# Designing a minibinder against a bacterial phosphoesterase, one side chain at a time

The target was a bacterial phosphoesterase, possibly a single domain of the full protein.

Target sequence: MDSMKIAVMSDTHGNVRMAVNALKKVERIDRFIHLGDHYQDAMEMGKKIDVPIEAVAGNTDTDSYPLVSREKIIEIDRIKIFITHGDIYKVKQGIDCLLEKAIEENAQVVLFGHTHFPLKQRIGKILFVNPGCVLTNNSHNSFALLNISKGKIKAKLIPL

Starting sequence of the 91-residue minibinder: FHIPAHITLRGLRRLVERAMREIRAAVDSGRIIPREGLRRMLHFIADVNAAYLEDPELRPLVEELTRIMLRLARELRREAEEYDRRMGIPQ

Predicted structure:
Amino acid sequence: MDSMKIAVMSDTHGNVRMAVNALKKVERIDRFIHLGDHYQDAMEMGKKIDVPIEAVAGNTDTDSYPLVSREKIIEIDRIKIFITHGDIYKVKQGIDCLLEKAIEENAQVVLFGHTHFPLKQRIGKILFVNPGCVLTNNSHNSFALLNISKGKIKAKLIPL
Amino acid sequence: FHIPAHITLRGLRRLVERAMREIRAAVDSGRIIPREGLRRMLHFIADVNAAYLEDPELRPLVEELTRIMLRLARELRREAEEYDRRMGIPQ
């Protein structure tokens, strides 16, 4: 397979149907990553989508502790991806703590949520992506699509 | 800080030592606040890794120097937290 397409969502806060409907509009998704708030939303979405799912617990997923990881490192096509909800790294105050962690782990991509604000930013060779949120009565909902091909990664922020 | 496309092992050590000295001096003199020093240090580390970490001959030294730079970054973070507290900055 010449490319891998990964959908990323965060902060869905119970809006499973809305999240699933958004993903079904994408022509092809090979993998889904959910960044927490709520972890259970990812599990429910997994019953409705037919792709592998990775998920981490967010700051409001306390019922899932300690059985569900707060962060993960995965590797796809030799690209190391650090996955966290972001609250542990105080991402509402900026991404410096997250940048420090990414440097320590030698991560090439960092996926985080928590702020409800979509972001795509590159520092050095590290790509930082926040997919935004999926909330009721919110005109600024979004998610991210990652495309990994030939050892390179690109991200797009997709409004709902 | 300028990151040259080609560098020797000795040149890499000098580049890093100079950056650390300059950031340390700027914070100590009050020309920048500690949180700005921290930000500059972290971005410099990312730039060095981007330039040299994939070169097998430079990689061991980049990894060593990154550990040293991260120690300074942690010192600067502690100083930033103390500065914010002393200045009455909530958050």

The target's site combined a helix carrying Asp96, Cys97, Leu99, Glu100, Ile103 and Glu104 with Ile123 on a strand and the loop residues Gly124 and Lys125. Lys90, Gln93 and Asn106 lay around it. The binder faced this partly acidic, partly hydrophobic surface mainly with its second and third helices.

All structures and outcomes here were computed, with each change judged by how a structure prediction model rated the interface, and nothing was measured. Each variant was compared with the baseline, meaning the best design up to that point.

## 1. Ala46Leu

This change gave a predicted loss. The binder's Ala46, on helix 2, had rested against the target's Ile123, and leucine reached Leu99 and Ile103 as well. However, the binder's His43 lost Ile123, while its Ala50 lost Gly124 and a backbone hydrogen bond to Lys125. The larger side chain probably propped the helix away from the target's loop.

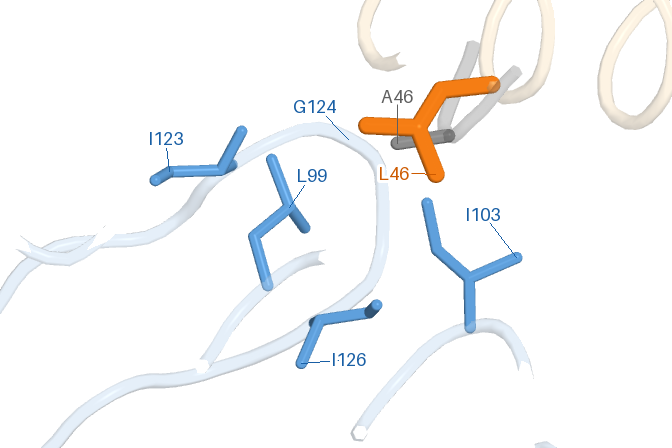
Ala46Leu near target Leu99, Ile103 and Ile123, with the old side chain gray, the new one orange and target residues blue. Here and below, any dashes link polar atoms that lie close in one sampled model; the description keeps to bonds found in a majority of the models.

## 2. Asn49Arg

The modelled interface improved. Asn49, on the binder's helix 2, had only grazed the target's Ile103, whereas arginine hydrogen-bonded to the target's Asn106. Its long, flexible side chain apparently reached a polar partner too distant for asparagine. Arg49 became part of the baseline.

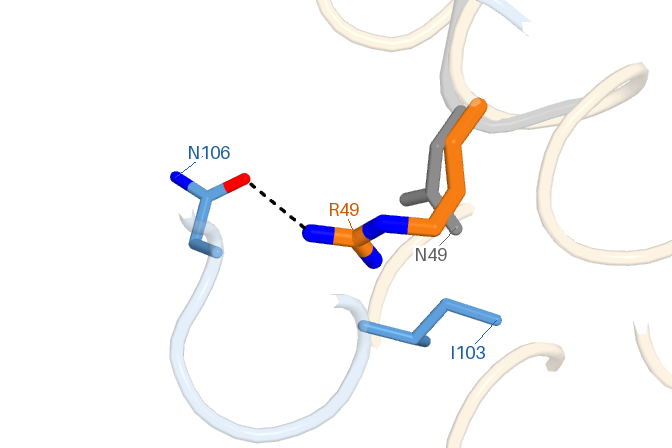
Asn49Arg with the target's Ile103 and Asn106.

## 3. Ala25Asp

The prediction was essentially unchanged. Position 25 sat on the binder's helix 1, where neither alanine nor aspartate made a lasting contact with the target. The added charge presumably had little to act on, and the change was not kept.

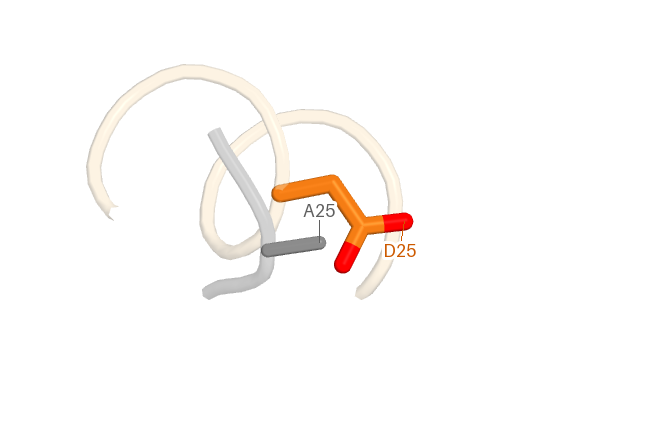
Ala25Asp, with no target residue close enough to be drawn.

## 4. Ala50Asn

This variant was far less likely to bind, by the model. Ala50, on the binder's helix 2, had nestled against the target's Gly124 and Lys125, hydrogen-bonding to the latter through the backbone. With asparagine, the model could not place the binder reliably, so no new contacts could be read. Crowding at such a close approach is a plausible cause.

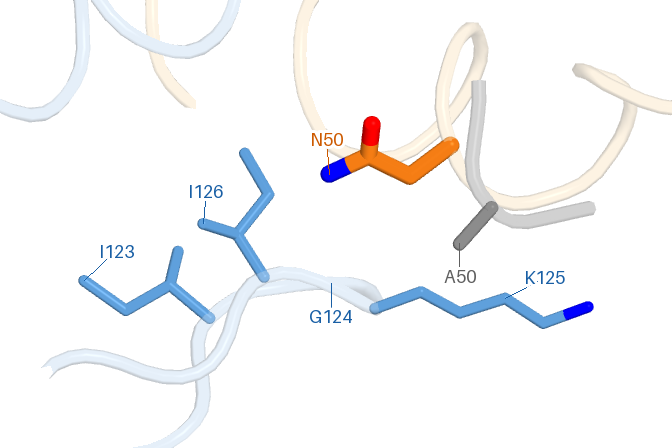
Ala50Asn laid onto the earlier design's pose, near target Ile123, Gly124, Lys125 and Ile126.

## 5. Ala50Pro

Proline brought a large predicted loss. It still touched the target's Lys125, but the backbone hydrogen bond and the Gly124 contact disappeared. Elsewhere, the binder's Leu70 left Ile103 and its Leu38 met Asp96, suggesting a shifted pose. Proline is compact, but its ring removes the backbone NH and tends to distort a helix.

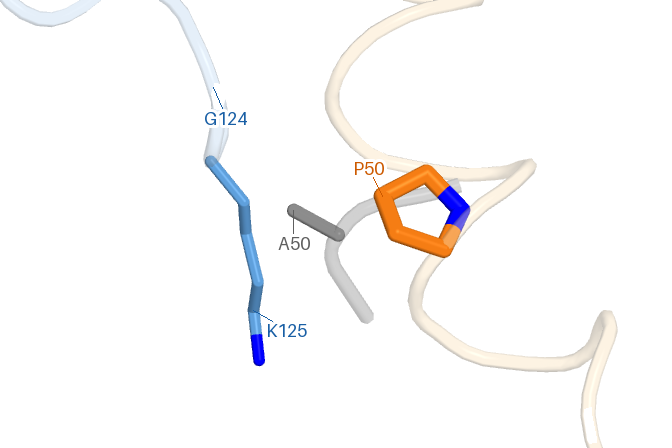
Ala50Pro beside the target's Gly124 and Lys125.

## 6. Ala46Leu, with Arg49 present

On this baseline, the modelled interface deteriorated sharply. Leucine again extended alanine's Ile123 contact to the target's Leu99 and Ile103, and the binder's Leu70 picked up Glu104. This time the binder's Ala50 lost both Gly124 and Lys125, hydrogen bond included. In both backgrounds, extra hydrophobic contact seemed a poor trade for a close fit against the loop.

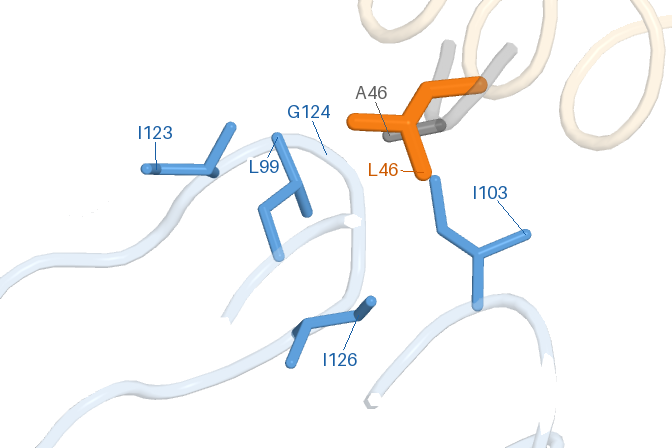
Ala46Leu among the target's Leu99, Ile103, Ile123, Gly124 and Ile126.

## 7. Asp47Asn

Removing this charge made no appreciable difference to the prediction. Asp47, on the binder's helix 2, had only brushed the target's Gly124, and the similarly shaped asparagine did the same. The charge seemed to matter little at this marginal contact, and the baseline kept its aspartate.

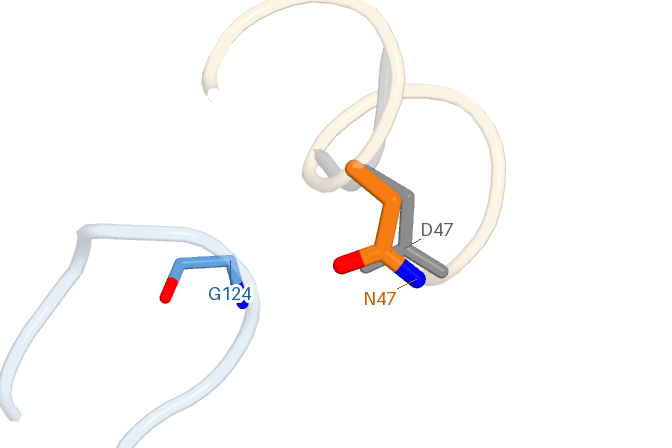
Asp47Asn next to the target's Gly124.

## 8. Ala46Asp

The design was predicted to bind much worse. Alanine had offered the target's Ile123 a methyl group, and with aspartate the model found no trustworthy arrangement of the complex. The carboxylate was probably both too large and too costly to strip of water beside hydrophobic residues.

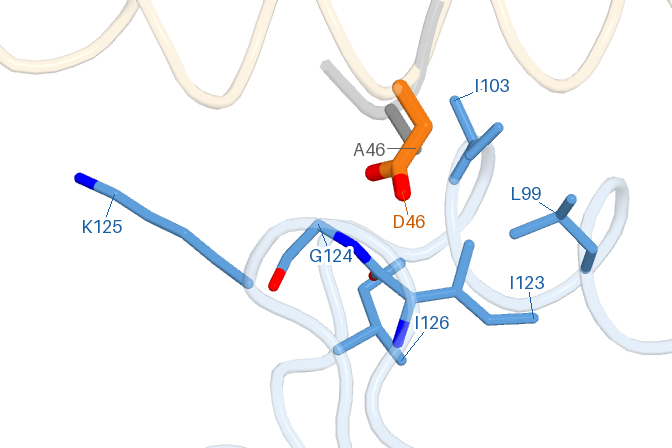
Ala46Asp near the target's Leu99, Ile103, Ile123 and Lys125.

## 9. Arg39Tyr

The result was a large predicted loss. Arg39, on the binder's helix 2, had made only glancing contact with the target's Asp96, and tyrosine held no consistent contact. So small a difference did not explain the size of the effect, although losing a positive charge near the acidic target helix may have contributed.

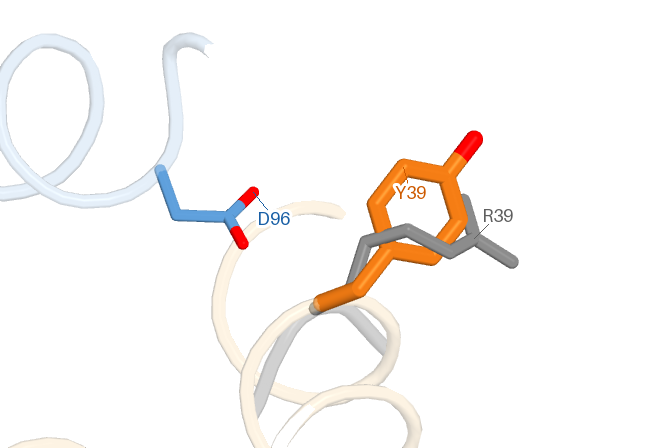
Arg39Tyr with the target's Asp96.

## 10. Arg77Tyr

Tyrosine left the design less likely to bind, by the model. Arg77, on the binder's helix 3, had lain against the target's Cys97 and formed a salt bridge with Glu100. Tyrosine kept Cys97 and hydrogen-bonded to the target's Lys90, but gave up the bridge. The binder's Arg74 paired with Glu100, its Glu81 paired with Lys90, and its Leu38 met Asp96. These additions did not compensate, perhaps because a rigid ring fitted poorly here.

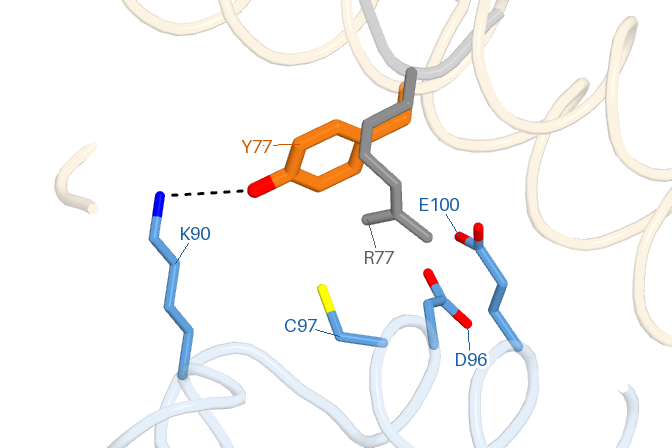
Arg77Tyr among the target's Lys90, Asp96, Cys97 and Glu100.

## 11. Arg77His

The modelled interface deteriorated. Where arginine had engaged the target's Cys97 and Glu100, histidine only skimmed them, though the binder's Glu81 gained a salt bridge to Lys90. Shorter and usually uncharged, histidine appeared to replace neither arginine's nonpolar stalk nor its charged tip.

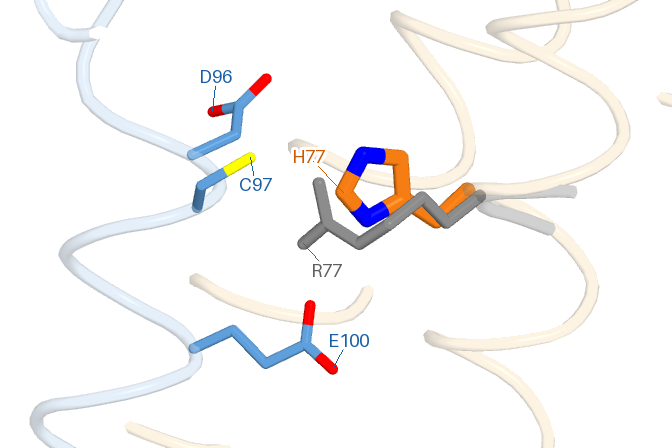
Arg77His near the target's Asp96, Cys97 and Glu100.

## 12. Leu42Pro

This variant was predicted to bind far worse. Leu42, on the binder's helix 2, had sat against the target's Asp96, Leu99 and Glu100, and the proline version yielded no dependable binding geometry. The change likely both removed a central hydrophobic contact and bent the helix that carried much of the interface.

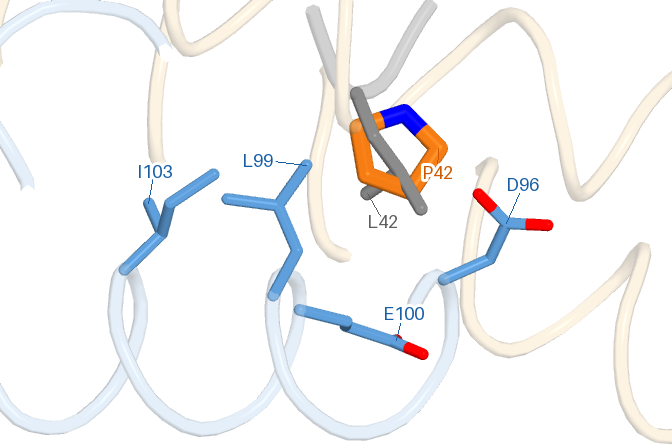
Leu42Pro facing the target's Asp96, Leu99, Glu100 and Ile103.

## 13. Arg77Leu

There was neither a clear predicted gain nor a loss. Leucine preserved arginine's contact with the target's Cys97, and the binder's Arg74 took over the salt bridge to Glu100. A positive charge at 77 therefore looked dispensable. Since Arg74 had also stepped in for the tyrosine variant, the difference may have been that leucine better mimicked arginine's aliphatic stalk. The baseline retained Arg77.

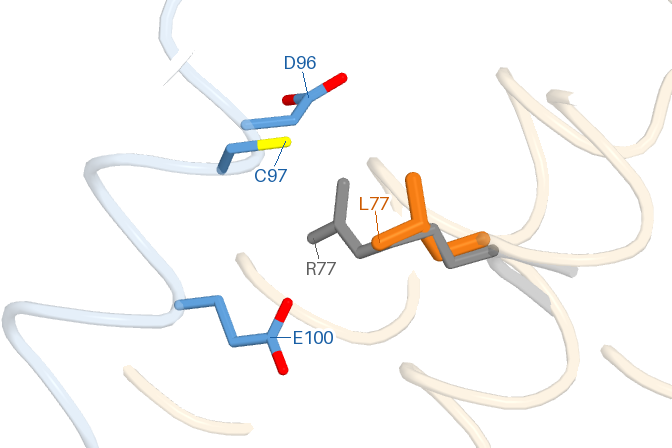
Arg77Leu beside the target's Asp96, Cys97 and Glu100.

## 14. Ala50Trp

The modelled interface deteriorated severely. Like alanine, tryptophan touched the target's Gly124 and Lys125, but the backbone hydrogen bond was gone. Its bulk probably kept the chains from approaching closely enough. Together with asparagine and proline, this suggested that position 50 needed a small residue with ordinary helical geometry.

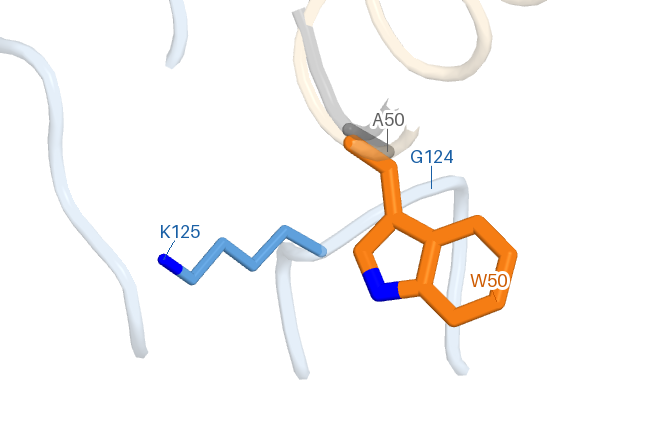
Ala50Trp against the target's Gly124 and Lys125.

## 15. Leu42Arg

Arginine made the design much less likely to bind, by the model. It kept leucine's contacts with the target's Asp96 and Glu100 and added a salt bridge to Glu100, but no longer touched Leu99. Although the acidic neighbours made a positive charge look reasonable, the hydrophobic fit against Leu99 was apparently worth more.

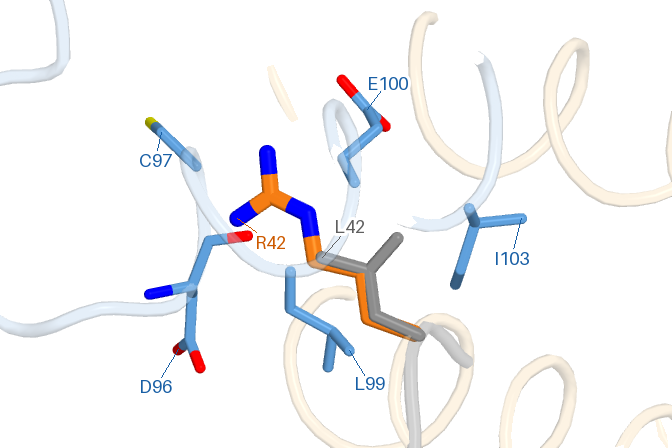
Leu42Arg with the target's Asp96, Leu99, Glu100 and Ile103.

## 16. Ala46Asn

A large predicted loss followed this change. Asparagine replaced alanine's nonpolar contact with the target's Ile123 by a hydrogen bond to that residue's backbone, and it also touched Ile126. Meanwhile, the binder's Ala50 lost Gly124. With hydrophobic, charged and neutral polar replacements all faring worse, limited room was the simplest explanation at position 46.

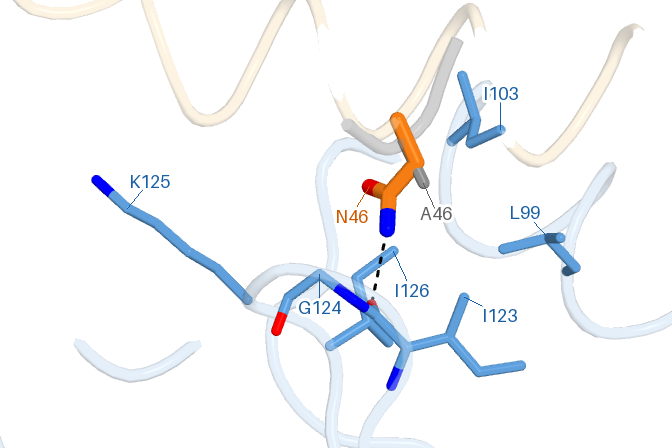
Ala46Asn near the target's Ile123, Gly124, Lys125 and Ile126.

## 17. Leu38Tyr

This design was predicted to bind better. Leu38, on the binder's helix 2, had no persistent target contact. Tyrosine lay against the target's Asp96 and hydrogen-bonded to Glu100, while the binder's Leu70 gained contact with Glu104. A long ring tipped with a hydroxyl seemed well suited to spanning the gap and meeting a carboxylate. Tyr38 joined Arg49 in the baseline.

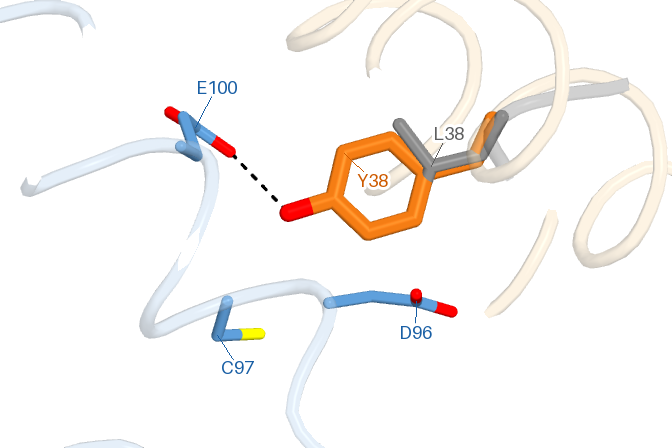
Leu38Tyr alongside the target's Asp96, Cys97 and Glu100.

## 18. Glu54Ala

The modelled interface held about level. Glu54, in a binder loop, had formed a salt bridge with the target's Lys125, and alanine made no lasting contact. Exposed ion pairs compete with water and often contribute little, which may have applied here. The change was not carried forward.

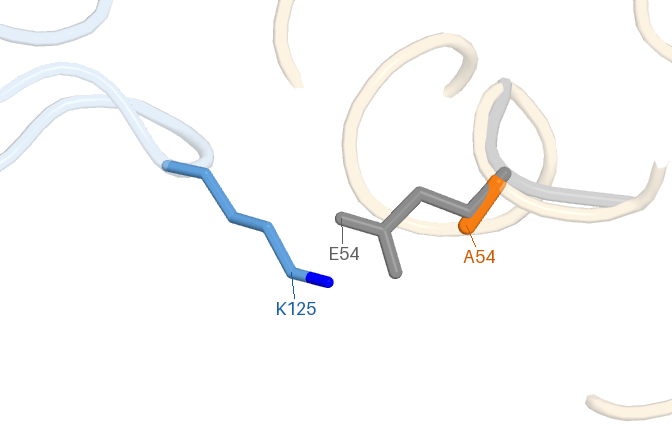
Glu54Ala near the target's Lys125.

## The best design and what the target wants

The best design was Leu38Tyr + Asn49Arg. It was predicted to bind far better than the start, and its interface was modelled with confidence.

Final sequence: FHIPAHITLRGLRRLVERAMREIRAAVDSGRIIPREGYRRMLHFIADVRAAYLEDPELRPLVEELTRIMLRLARELRREAEEYDRRMGIPQ

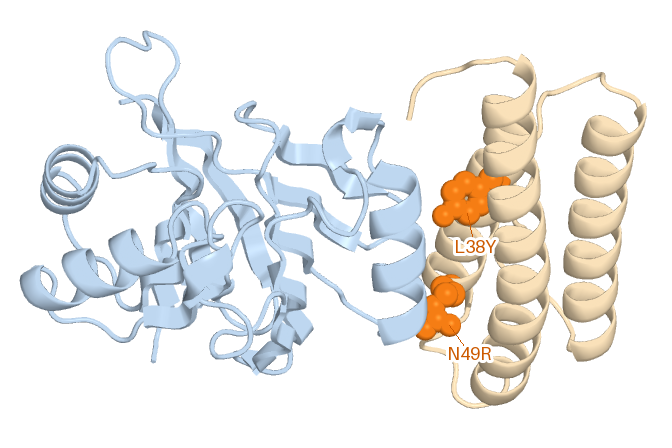
The whole final complex, with the target pale blue, the binder pale orange and the side chains that differ from the start as orange spheres.

The predictions favored a closely seated helix 2, with hydrophobic Leu42 against the target's Leu99 and small alanines at 46 and 50 against Ile123, Gly124 and Lys125. The binder's His43 and Ile45 also covered Ile123 and Ile103, respectively, but were never varied.

Around that core, the model preferred long side chains with polar tips: Tyr38 reaching the target's Glu100, Arg49 reaching Asn106, and Arg39, which formed a salt bridge with Asp96 in the final design. On helix 3, the untested Leu70 and Arg74 met the target's Ile103 and Glu104, while position 77 accepted arginine or leucine. The changes tried at binder positions 25, 47 and 54 mattered little.

The predictions argued against larger residues at 46 or 50, proline at 42 or 50, arginine at 42, tyrosine at 39 and aromatic rings at 77. New contacts were favored where they extended the interface's edges while leaving its close-fitting core intact.